Designing a nanobody against a bacterial flavodoxin domain protein

How does a nanobody hold a site that combines an exposed strand edge, a partly hydrophobic helix, polar loops and a tail? Backbone groups need hydrogen-bond partners, nonpolar side chains favor burial, and the same binder loops have to serve both. That is the problem posed by our target, a bacterial flavodoxin domain-containing protein.

The target sequence: MKTAIVYASVHHGNTKKIIDEIAKTKDVELIDATQTVEKDLSEYDLIGFASGVYGGKFHQSVLKFASVNLTDNKNVFLICTYGGRPVFKSIEQVIAYKHDNIVGRFSCKGFDTFGPFKLIGGVSKGHPDEKDLAAAVEFYNGLTEQPVFLK

The starting nanobody: QVQLVETGGGLVQPGGSLRLSCTASGFNIFFRIMNWVRQAPGKGLEWLSGINVNTGNTYYADSVKGRFTISRDNAKNTLYLQMNSLQPDDTAVYFCAKSVLTYSPGGFRYYLDIWGQGTQVTVSS

The two are predicted to dock like this:
């Protein structure tokens, strides 16, 4: 099993915290979509897309990376960190055009000081926390081992 | 476009057997949790069985354990349900469905995102 996680993490590093915890496994490669436009994905069995929420969407660099580099018949998973609510539609539309398959979705709160949240010192302060990080690892293991629904 | 298509339903006498098939197109079932679910007339959905297509691990609801067997043929991109010792209360529309693992605050959830159209199984004398 070879896994890549394509990400953008620009504000408080919320997304990076999650994917770093997963990538403590040496079989996971992290690809920064803000610095890499093209990558041959043929060697990966599982591809993750990870982002915060930017204007109600995944970061545009992640969307562009998926559009340029995904081929058909890939298994993909999604990671969204959010202040208000999670959003997956933007990346799901790209994946649908590529005829790839979503095998999992992970979302958790991340510290957000945007707009009115700044006036109260932000929302979700302290997130992602240790429980969120442990859940991210359990989520990744669940994609590759056994269904969580049977616990 | 992704699609699941069930076949193999029909009329069978009590104590009989049927084998249902579910063929995927537009995606590969490898590395998937695939499921069988049924809906009896006037009832809600009942999950019956699941398989991790990658590992071959199988899971069954108590109501069908020992009578039903889930399997797959990866080369044919096809899921199967062998149903033995059928009884009148097994009468239902049978669906195959693909699972997705979801985590959000509140915990892990397993749900079914792509469904077939269903195939009717009727157990009657």
């Amino acid at each position: 099993m070879k896994t890549a996680i394509v990400y953008a993490s620009v504000h408080h590093g919320n997304t990076k915290k999650i994917i770093d915890e997963i990538a403590k496994t040496k079989d996971v490669e992290l690809i920064d979509a803000t610095q890499t436009v093209e990558k041959d994905l043929s060697e990966y069995d599982l591809i993750g897309f990870a982002s915060g929420v930017y204007g109600g969407k995944f970061h545009q660099s992640v969307l562009k990376f998926a559009s340029v580099n995904l081929t058909d018949n890939k298994n993909v998973f999604l990671i969204c960190t959010y202040g208000g609510r999670p959003v997956f539609k933007s990346i799901e539309q790209v994946i649908a055009y590529k005829h790839d398959n979503i095998v999992g979705r992970f979302s958790c709160k991340g510290f957000d000081t945007f707009g009115p949240f700044k006036l109260i010192g932000g929302v979700s302060k302290g997130h992602p926390d240790e429980k969120d990080l442990a859940a991210a690892v359990e989520f990744y293991n669940g994609l590759t081992e056994q269904p969580v629904f049977l616990k | 476009q992704v699609q699941l298509v069930e076949t193999g339903g029909g009329l069978v006498q009590p104590g009989g057997s049927l084998r249902l098939s579910c063929t995927a197109s537009g995606f590969n079932i490898f590395f998937r949790i695939m499921n069988w679910v049924r809906q009896a007339p006037g009832k809600g959905l009942e999950w019956l069985s699941g398989i991790n297509v990658n590992t071959g691990n199988t899971y069954y609801a108590d109501s069908v354990k020992g009578r039903f067997t889930i399997s797959r043929d990866n080369a044919k991109n096809t899921l199967y349900l062998q149903m033995n010792s059928l009884q009148p209360d097994d009468t239902a529309v049978y669906f195959c469905a693909k699972s997705v693992l979801t985590y959000s605050p509140g915990g892990f959830r397993y749900y079914l995102d792509i469904w077939g159209q269903g195939t009717q199984v009727t157990v009657s004398s």

Every structure and outcome here is a computed view of the interface, with nothing measured at the bench. Numbering is sequential along each chain, with no antibody scheme applied.

At the start, the binder's third variable loop, CDR3, lies along the target strand around Arg105 and reaches the helix around Phe139. CDR1 faces the target's Met1, Asn75 and Asn101, while CDR2 meets its tail. Each round modifies the best design so far, which we call the baseline.

1. We begin with arginine 32 to serine, which is predicted to help binding. In CDR1, the arginine hydrogen-bonds to the target's Asn75 and lies against Asn101 and Val103, whereas serine simply hydrogen-bonds to Asn101. The binder's Phe31, Thr55 and Tyr110 also gain contacts with target Asn75, Glu145 and Leu150, respectively, so the smaller residue may let the nanobody settle closer. Ser32 joins the baseline.

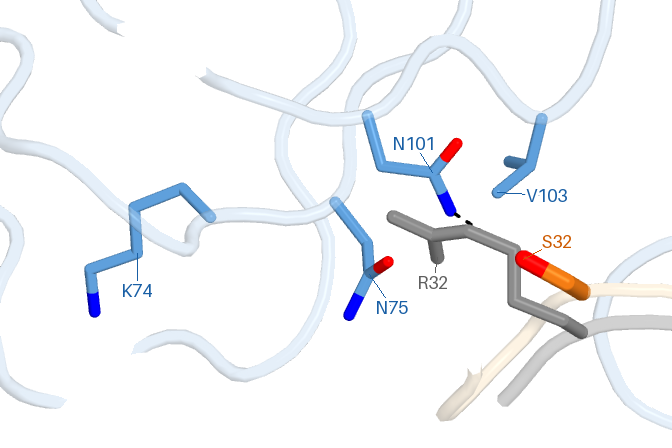
Arginine 32 to serine, with the old side chain in gray, the new one in orange, and target residues including Asn75, Asn101 and Val103 in blue. The close-ups each come from a single predicted structure, whose polar contacts are dashed; the text follows the consensus of the predictions, so the two can differ.

2. For phenylalanine 31 to isoleucine with threonine 102 to isoleucine, the predicted outcome against the baseline is a wash. In CDR1, Ile31 keeps the target's Met1 and Asn75 and trades Asp45 for Leu46. In CDR3, either residue at 102 only grazes target Arg105. One hydrophobic contact seems to stand in for another, and we keep neither substitution.

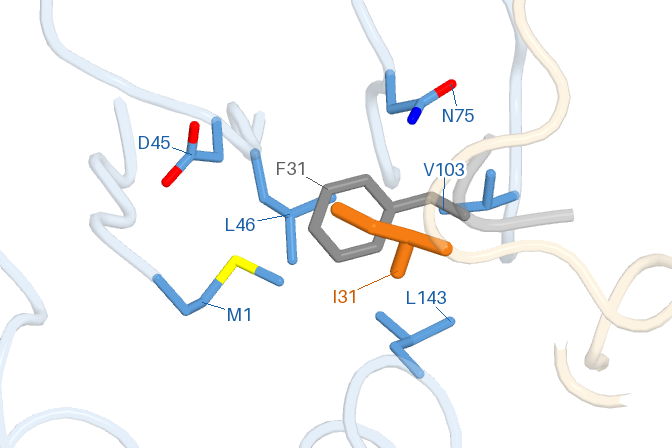
Phenylalanine 31 to isoleucine, beside target Met1, Asp45, Leu46 and Asn75.

3. Now take tyrosine 59 to phenylalanine, leucine 101 to isoleucine, threonine 102 to valine and tyrosine 103 to asparagine. Predicted binding goes sharply downward, and the complex has no reliable arrangement. In the baseline, Leu101 and Tyr103 pair their backbones with the target strand at Val103, Arg105 and Ser107, while their side chains reach the helix. Disturbing them is a plausible cause, though we cannot separate the four substitutions, and all are dropped.

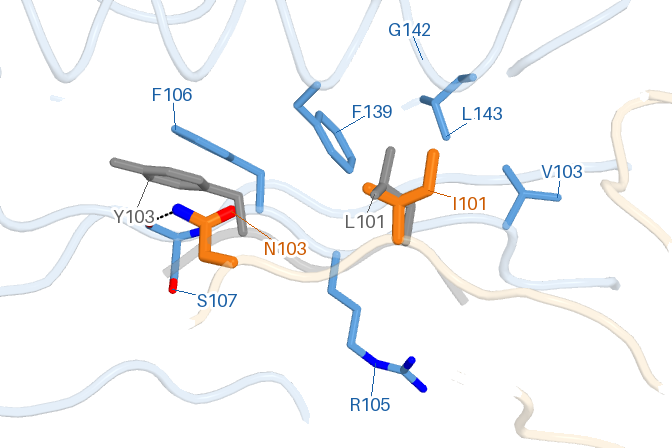
Leucine 101 to isoleucine and tyrosine 103 to asparagine, with target Arg105, Phe106, Phe139 and Leu143.

4. Isoleucine 33 to phenylalanine, asparagine 52 to tryptophan, tyrosine 103 to leucine and serine 104 to threonine are together modelled as strongly affinity-reducing. With no trustworthy placement, we can reason only from the old contacts. Larger rings at 33 and 52 might crowd the target's Pro147, or leucine might poorly replace the tyrosine against its Phe106 and Ala135. The baseline stands.

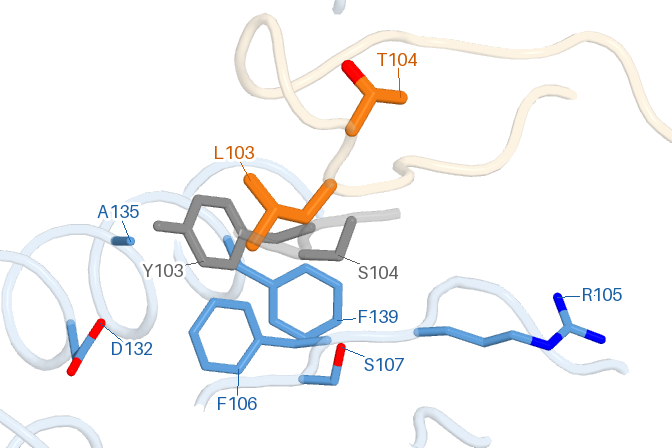
Tyrosine 103 to leucine and serine 104 to threonine, near target Phe106, Ser107 and Ala135.

5. Next come phenylalanine 31 to glycine, asparagine 52 to isoleucine, valine 53 to glycine and tyrosine 110 to leucine, which in the prediction seem to help binding. Where Asn52 of CDR2 hardly reaches the target, Ile52 rests along Thr144 through Pro147. Leu110 of CDR3 meets target Phe149 in place of Leu150. Gly31 gives up the ring's packing, but the binder's Phe30 and Asn54 now reach target Asp45 and Met1, respectively. Better coverage of the tail may contribute, although no substitution is tested alone. All four enter the baseline.

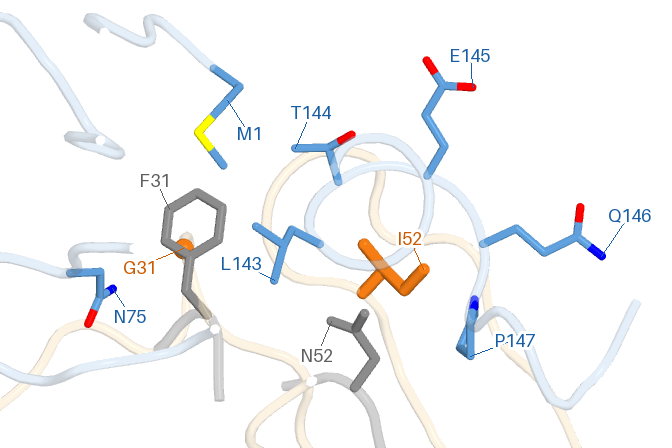
Asparagine 52 to isoleucine and phenylalanine 31 to glycine, with target Met1, Asn75 and Leu143 through Pro147.

6. Compared with this new baseline, serine 32 to alanine plus serine 104 to isoleucine comes out about even in computed binding. Before and after, position 32 only brushes the target's Asn75 and Val103, and position 104 its Ser107. Such light contact may explain the tolerance. Both serines stay.

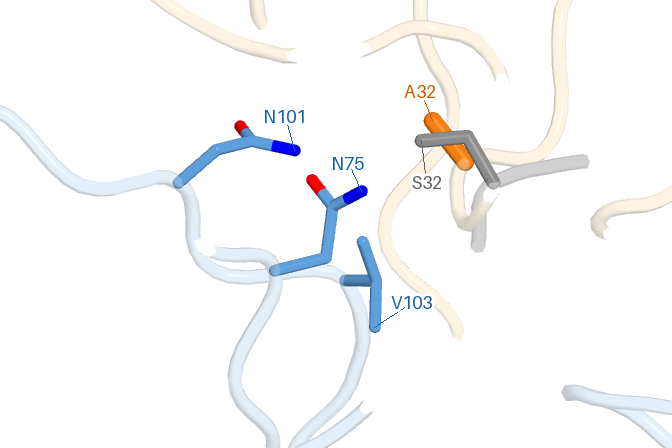
Serine 32 to alanine, facing target Asn75, Asn101 and Val103.

7. Consider tyrosine 59 to arginine with proline 105 to leucine. Predicted binding shows no real movement. Tyr59 of CDR2 hydrogen-bonds to the backbone of target Glu145, while arginine bonds to that of Pro147 and still lies against the tail, perhaps a fair exchange. In CDR3, Leu105 loses the proline's contact with target Cys108 and merely skims Tyr82. Neither is carried forward.

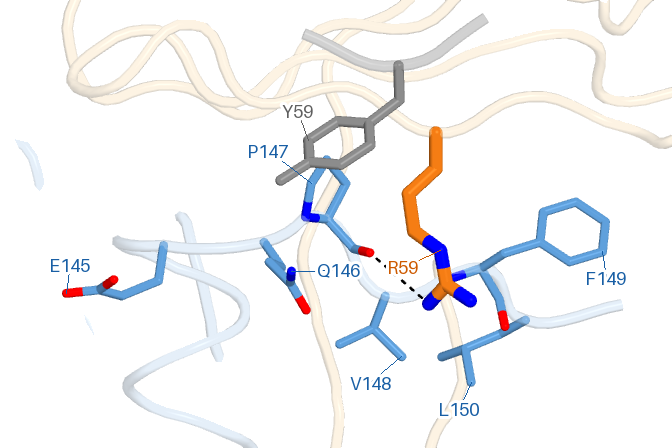
Tyrosine 59 to arginine, along the target's Glu145 through Leu150.

8. The prediction for serine 32 to glutamate with isoleucine 52 to asparagine is a large reduction in affinity, with no dependable bound structure. The reversion removes the isoleucine that covers the target's Thr144 through Pro147. Yet earlier designs dock with Asn52, so a new charge near target Asn75 and Val103 may share the blame. We keep the baseline.

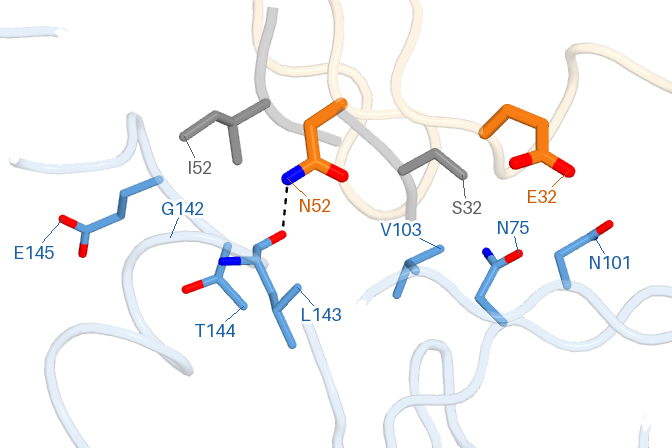
Isoleucine 52 to asparagine and serine 32 to glutamate, with target Asn75, Asn101, Thr144 and Glu145.

9. Glycine 31 to lysine with tyrosine 59 to valine is expected to hurt binding. Lys31 gains packing and a backbone hydrogen bond at target Asn75, but the binder's Asn28 loses its own bond there, and Phe30 leaves target Asp45. Val59 still touches the target's Pro147 and Leu150 but loses the bond to Glu145. Either change could be responsible, and both are set aside.

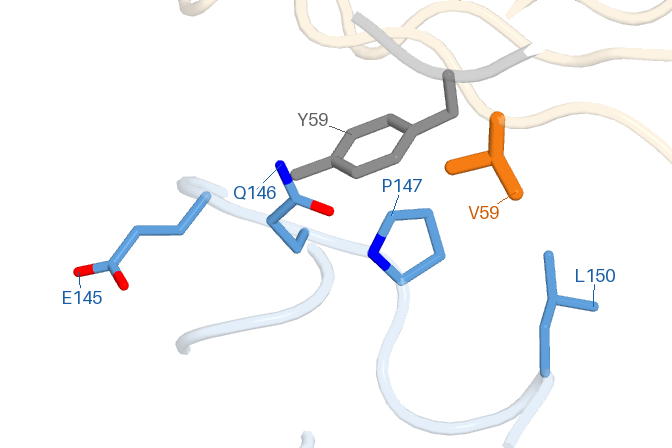
Tyrosine 59 to valine, beside target Glu145, Gln146, Pro147 and Leu150.

10. For glycine 31 to asparagine, serine 32 to tyrosine, asparagine 54 to tryptophan and proline 105 to leucine, the modelled outcome is a loss against the baseline. Asn31 and Tyr32 hydrogen-bond to target Asn73 and Asn101, and Trp54 reaches target Val103 and Leu143. However, position 54 loses its bond to the target's Thr144 backbone, and binder residues 27, 28 and 30 all lose contacts. The added bulk seems to displace existing interactions, and the baseline holds.

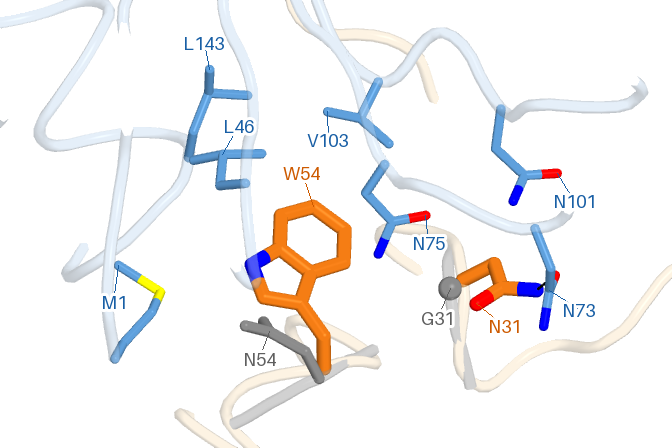
Asparagine 54 to tryptophan and glycine 31 to asparagine, with the old binder laid onto the new pose near target Met1, Asn73, Asn101 and Leu143.

11. We turn to asparagine 54 to isoleucine, asparagine 57 to histidine, proline 105 to valine and leucine 110 to methionine. Expected binding stays about level. Ile54 still meets target Met1, His57 preserves the hydrogen bond to the Glu145 backbone, and Met110 stays on Phe149. Contacts with target Thr144 and Cys108 go, with little apparent net cost. None of these is retained.

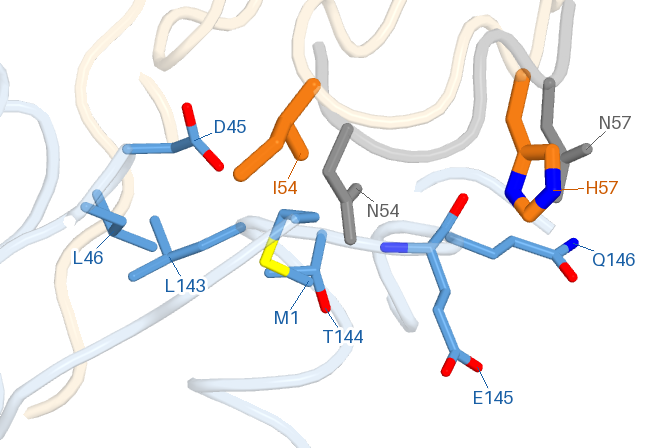
Asparagine 54 to isoleucine and asparagine 57 to histidine, near target Met1, Leu46, Thr144 and Glu145.

12. Phenylalanine 30 to tyrosine, glycine 31 to glutamate, tyrosine 59 to arginine and leucine 101 to arginine are computed to be severely affinity-reducing. No convincing complex emerges. Arg59 is tolerated in round 7, so a likelier suspect is Arg101, which would bring a charge among the target's Phe139, Leu143 and Val148. Glu31 could also contribute, and the whole set is discarded.

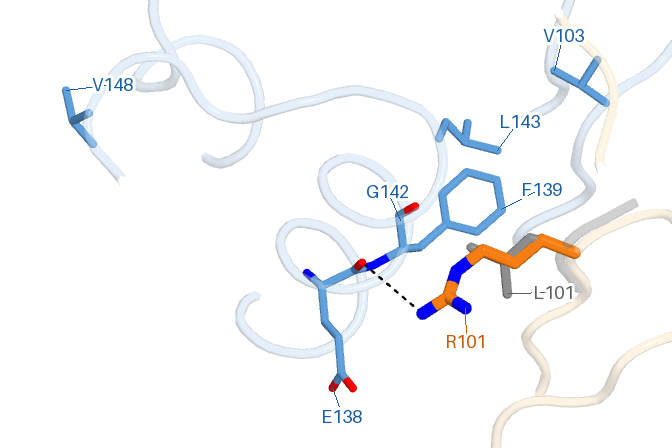
Leucine 101 to arginine, among target Phe139, Gly142, Leu143 and Val148.

13. Glycine 31 to glutamate, asparagine 57 to arginine, leucine 101 to tyrosine and tyrosine 111 to tryptophan appear to hurt predicted binding badly. Tyr101 keeps the strand pairing and helix contacts, and position 111 remains off the interface. Arg57 loses the hydrogen bond to target Glu145, while CDR1 residues 27, 28 and 30 lose their hold on target Asn101, Asn75 and Asp45. The damage may therefore lie partly outside CDR3. The baseline is unchanged.

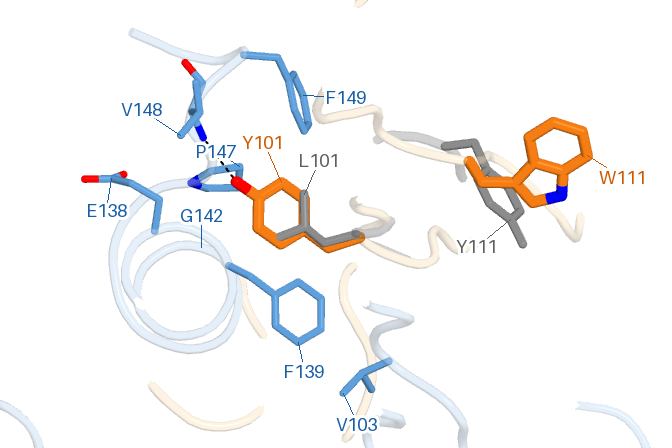
Leucine 101 to tyrosine and tyrosine 111 to tryptophan, with target Phe139, Gly142, Pro147 and Val148.

14. For tyrosine 103 to histidine alone, the computed result is a loss relative to the baseline. Histidine keeps the backbone pairing, still touches target Phe106 and Ala135, and even adds a hydrogen bond to Ser107, so the contacts do not explain the decline. Perhaps a smaller, more polar ring fills the space between strand and helix less well. Tyr103 stays.

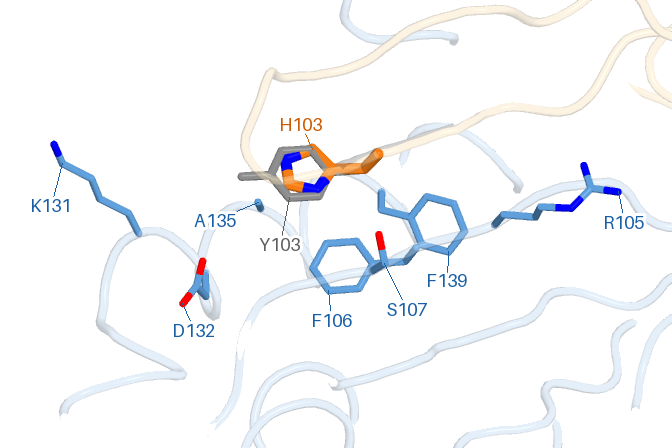
Tyrosine 103 to histidine, beside target Phe106, Ser107, Asp132 and Ala135.

15. Now we have tyrosine 59 to tryptophan with tyrosine 103 to aspartate. Modelled binding falls steeply, leaving the nanobody without a credible position. Aspartate would put a short, charged side chain where a ring covers target Phe106 and Ala135. That reading agrees with the histidine result, though Trp59 may also matter. Both tyrosines remain.

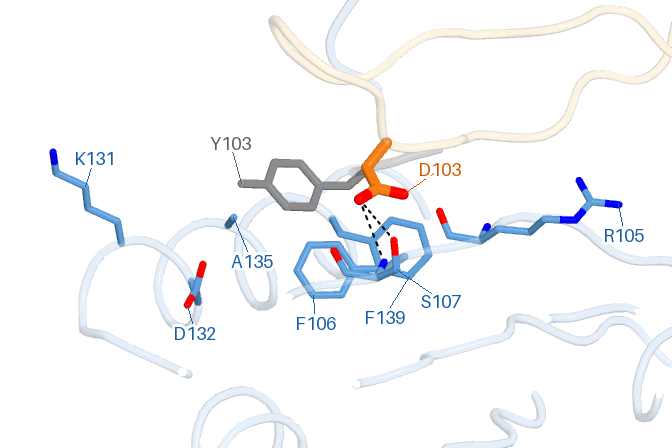
Tyrosine 103 to aspartate, with target Phe106, Asp132, Ala135 and Phe139.

16. Phenylalanine 30 to asparagine with serine 99 to glycine is predicted to be affinity-enhancing. Position 30 in CDR1 gives up packing against target Met1 and Asp45 and gains a backbone hydrogen bond to Asn75. Position 99 in CDR3 scarcely touches target Val103 either way, so any effect of glycine may come through loop shape. We cannot divide the credit, and both join the baseline.

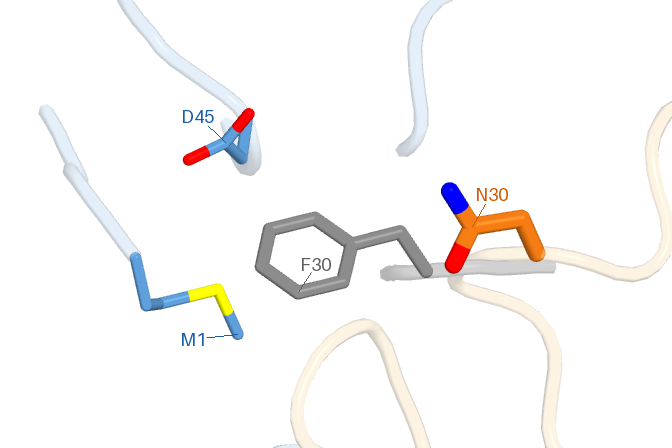
Phenylalanine 30 to asparagine, near target Met1 and Asp45.

17. Tyrosine 59 to alanine with valine 100 to leucine seems, as modelled, to hurt binding. Leu100 in CDR3 adds target Ile102 to its contacts with Val103 and Gly104. Ala59 loses the hydrogen bond to target Glu145 and the contact with Gln146. The resemblance to round 9 points toward position 59, without proving it. We keep neither.

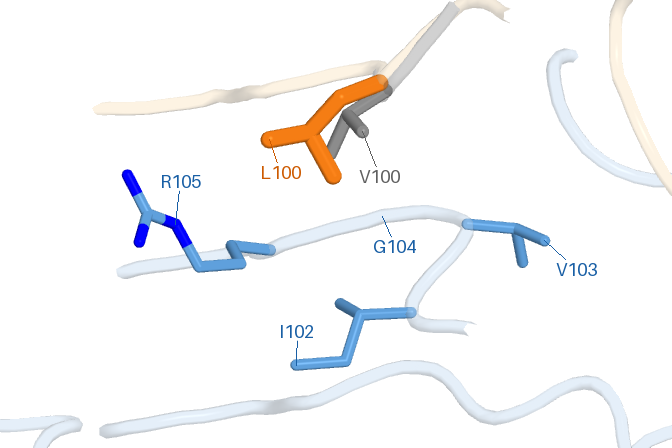
Valine 100 to leucine, along the target's Ile102 through Arg105.

18. For asparagine 28 to serine, the expected binding outcome is a wash. This CDR1 asparagine now only grazes target Asn73 and Asn101, and serine grazes just Asn101. The binder's Trp47 and Leu110 lose contacts with the target's tail, without an evident penalty. Asn28 stays.

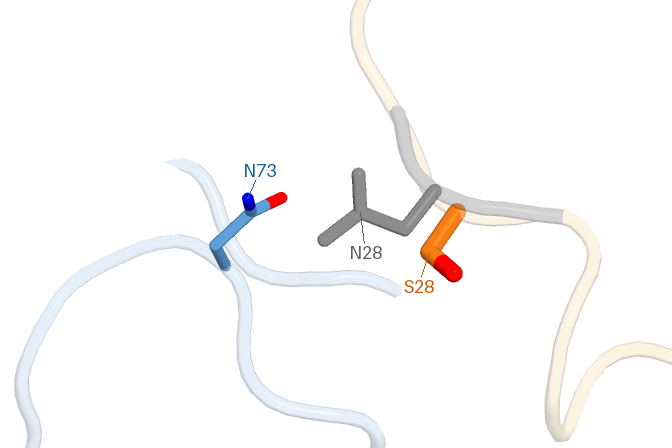
Asparagine 28 to serine, near target Asn73.

The best design overall is the one from round 16, carrying Asn30, Gly31, Ser32, Ile52, Gly53, Gly99 and Leu110. It is predicted to bind far better than the start, with moderate confidence in the modelled interface.

Its sequence: QVQLVETGGGLVQPGGSLRLSCTASGFNINGSIMNWVRQAPGKGLEWLSGIIGNTGNTYYADSVKGRFTISRDNAKNTLYLQMNSLQPDDTAVYFCAKGVLTYSPGGFRLYLDIWGQGTQVTVSS

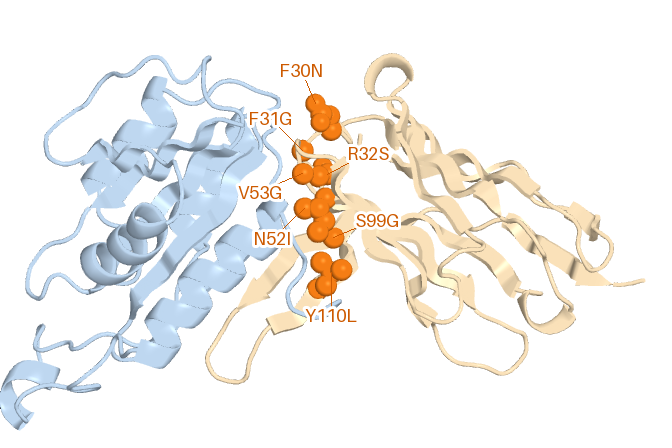
The whole final complex, with the target in pale blue, the binder in pale orange and side chains that differ from the start as orange spheres.

So what does this target want? The predictions favor a CDR3 that pairs its backbone with the target's Val103, Arg105 and Ser107 and covers the adjoining surface with hydrophobic side chains. Leu101 sits against target Phe139 and Leu143, and Tyr103 against Phe106 and Ala135. Tyrosine outperforms histidine in a direct comparison, while the case for leucine rests on combined substitutions. The binder's Phe108 on the helix and Lys98 at target Asn101 add support, though neither is varied.

Along the target's tail, the predictions favor a hydrophobic residue such as Ile52, leucine or methionine at 110, and a long side chain at 59, tyrosine or arginine, that can both pack and hydrogen-bond to the backbone. Near target Asn75 and Asn101, they favor a compact CDR1, with Asn30, Gly31 and serine or alanine at 32. Allowing for the ambiguity of grouped changes, they argue against charge at binder positions 31, 101 and 103, bulk or charge at 32, and a short side chain at 59.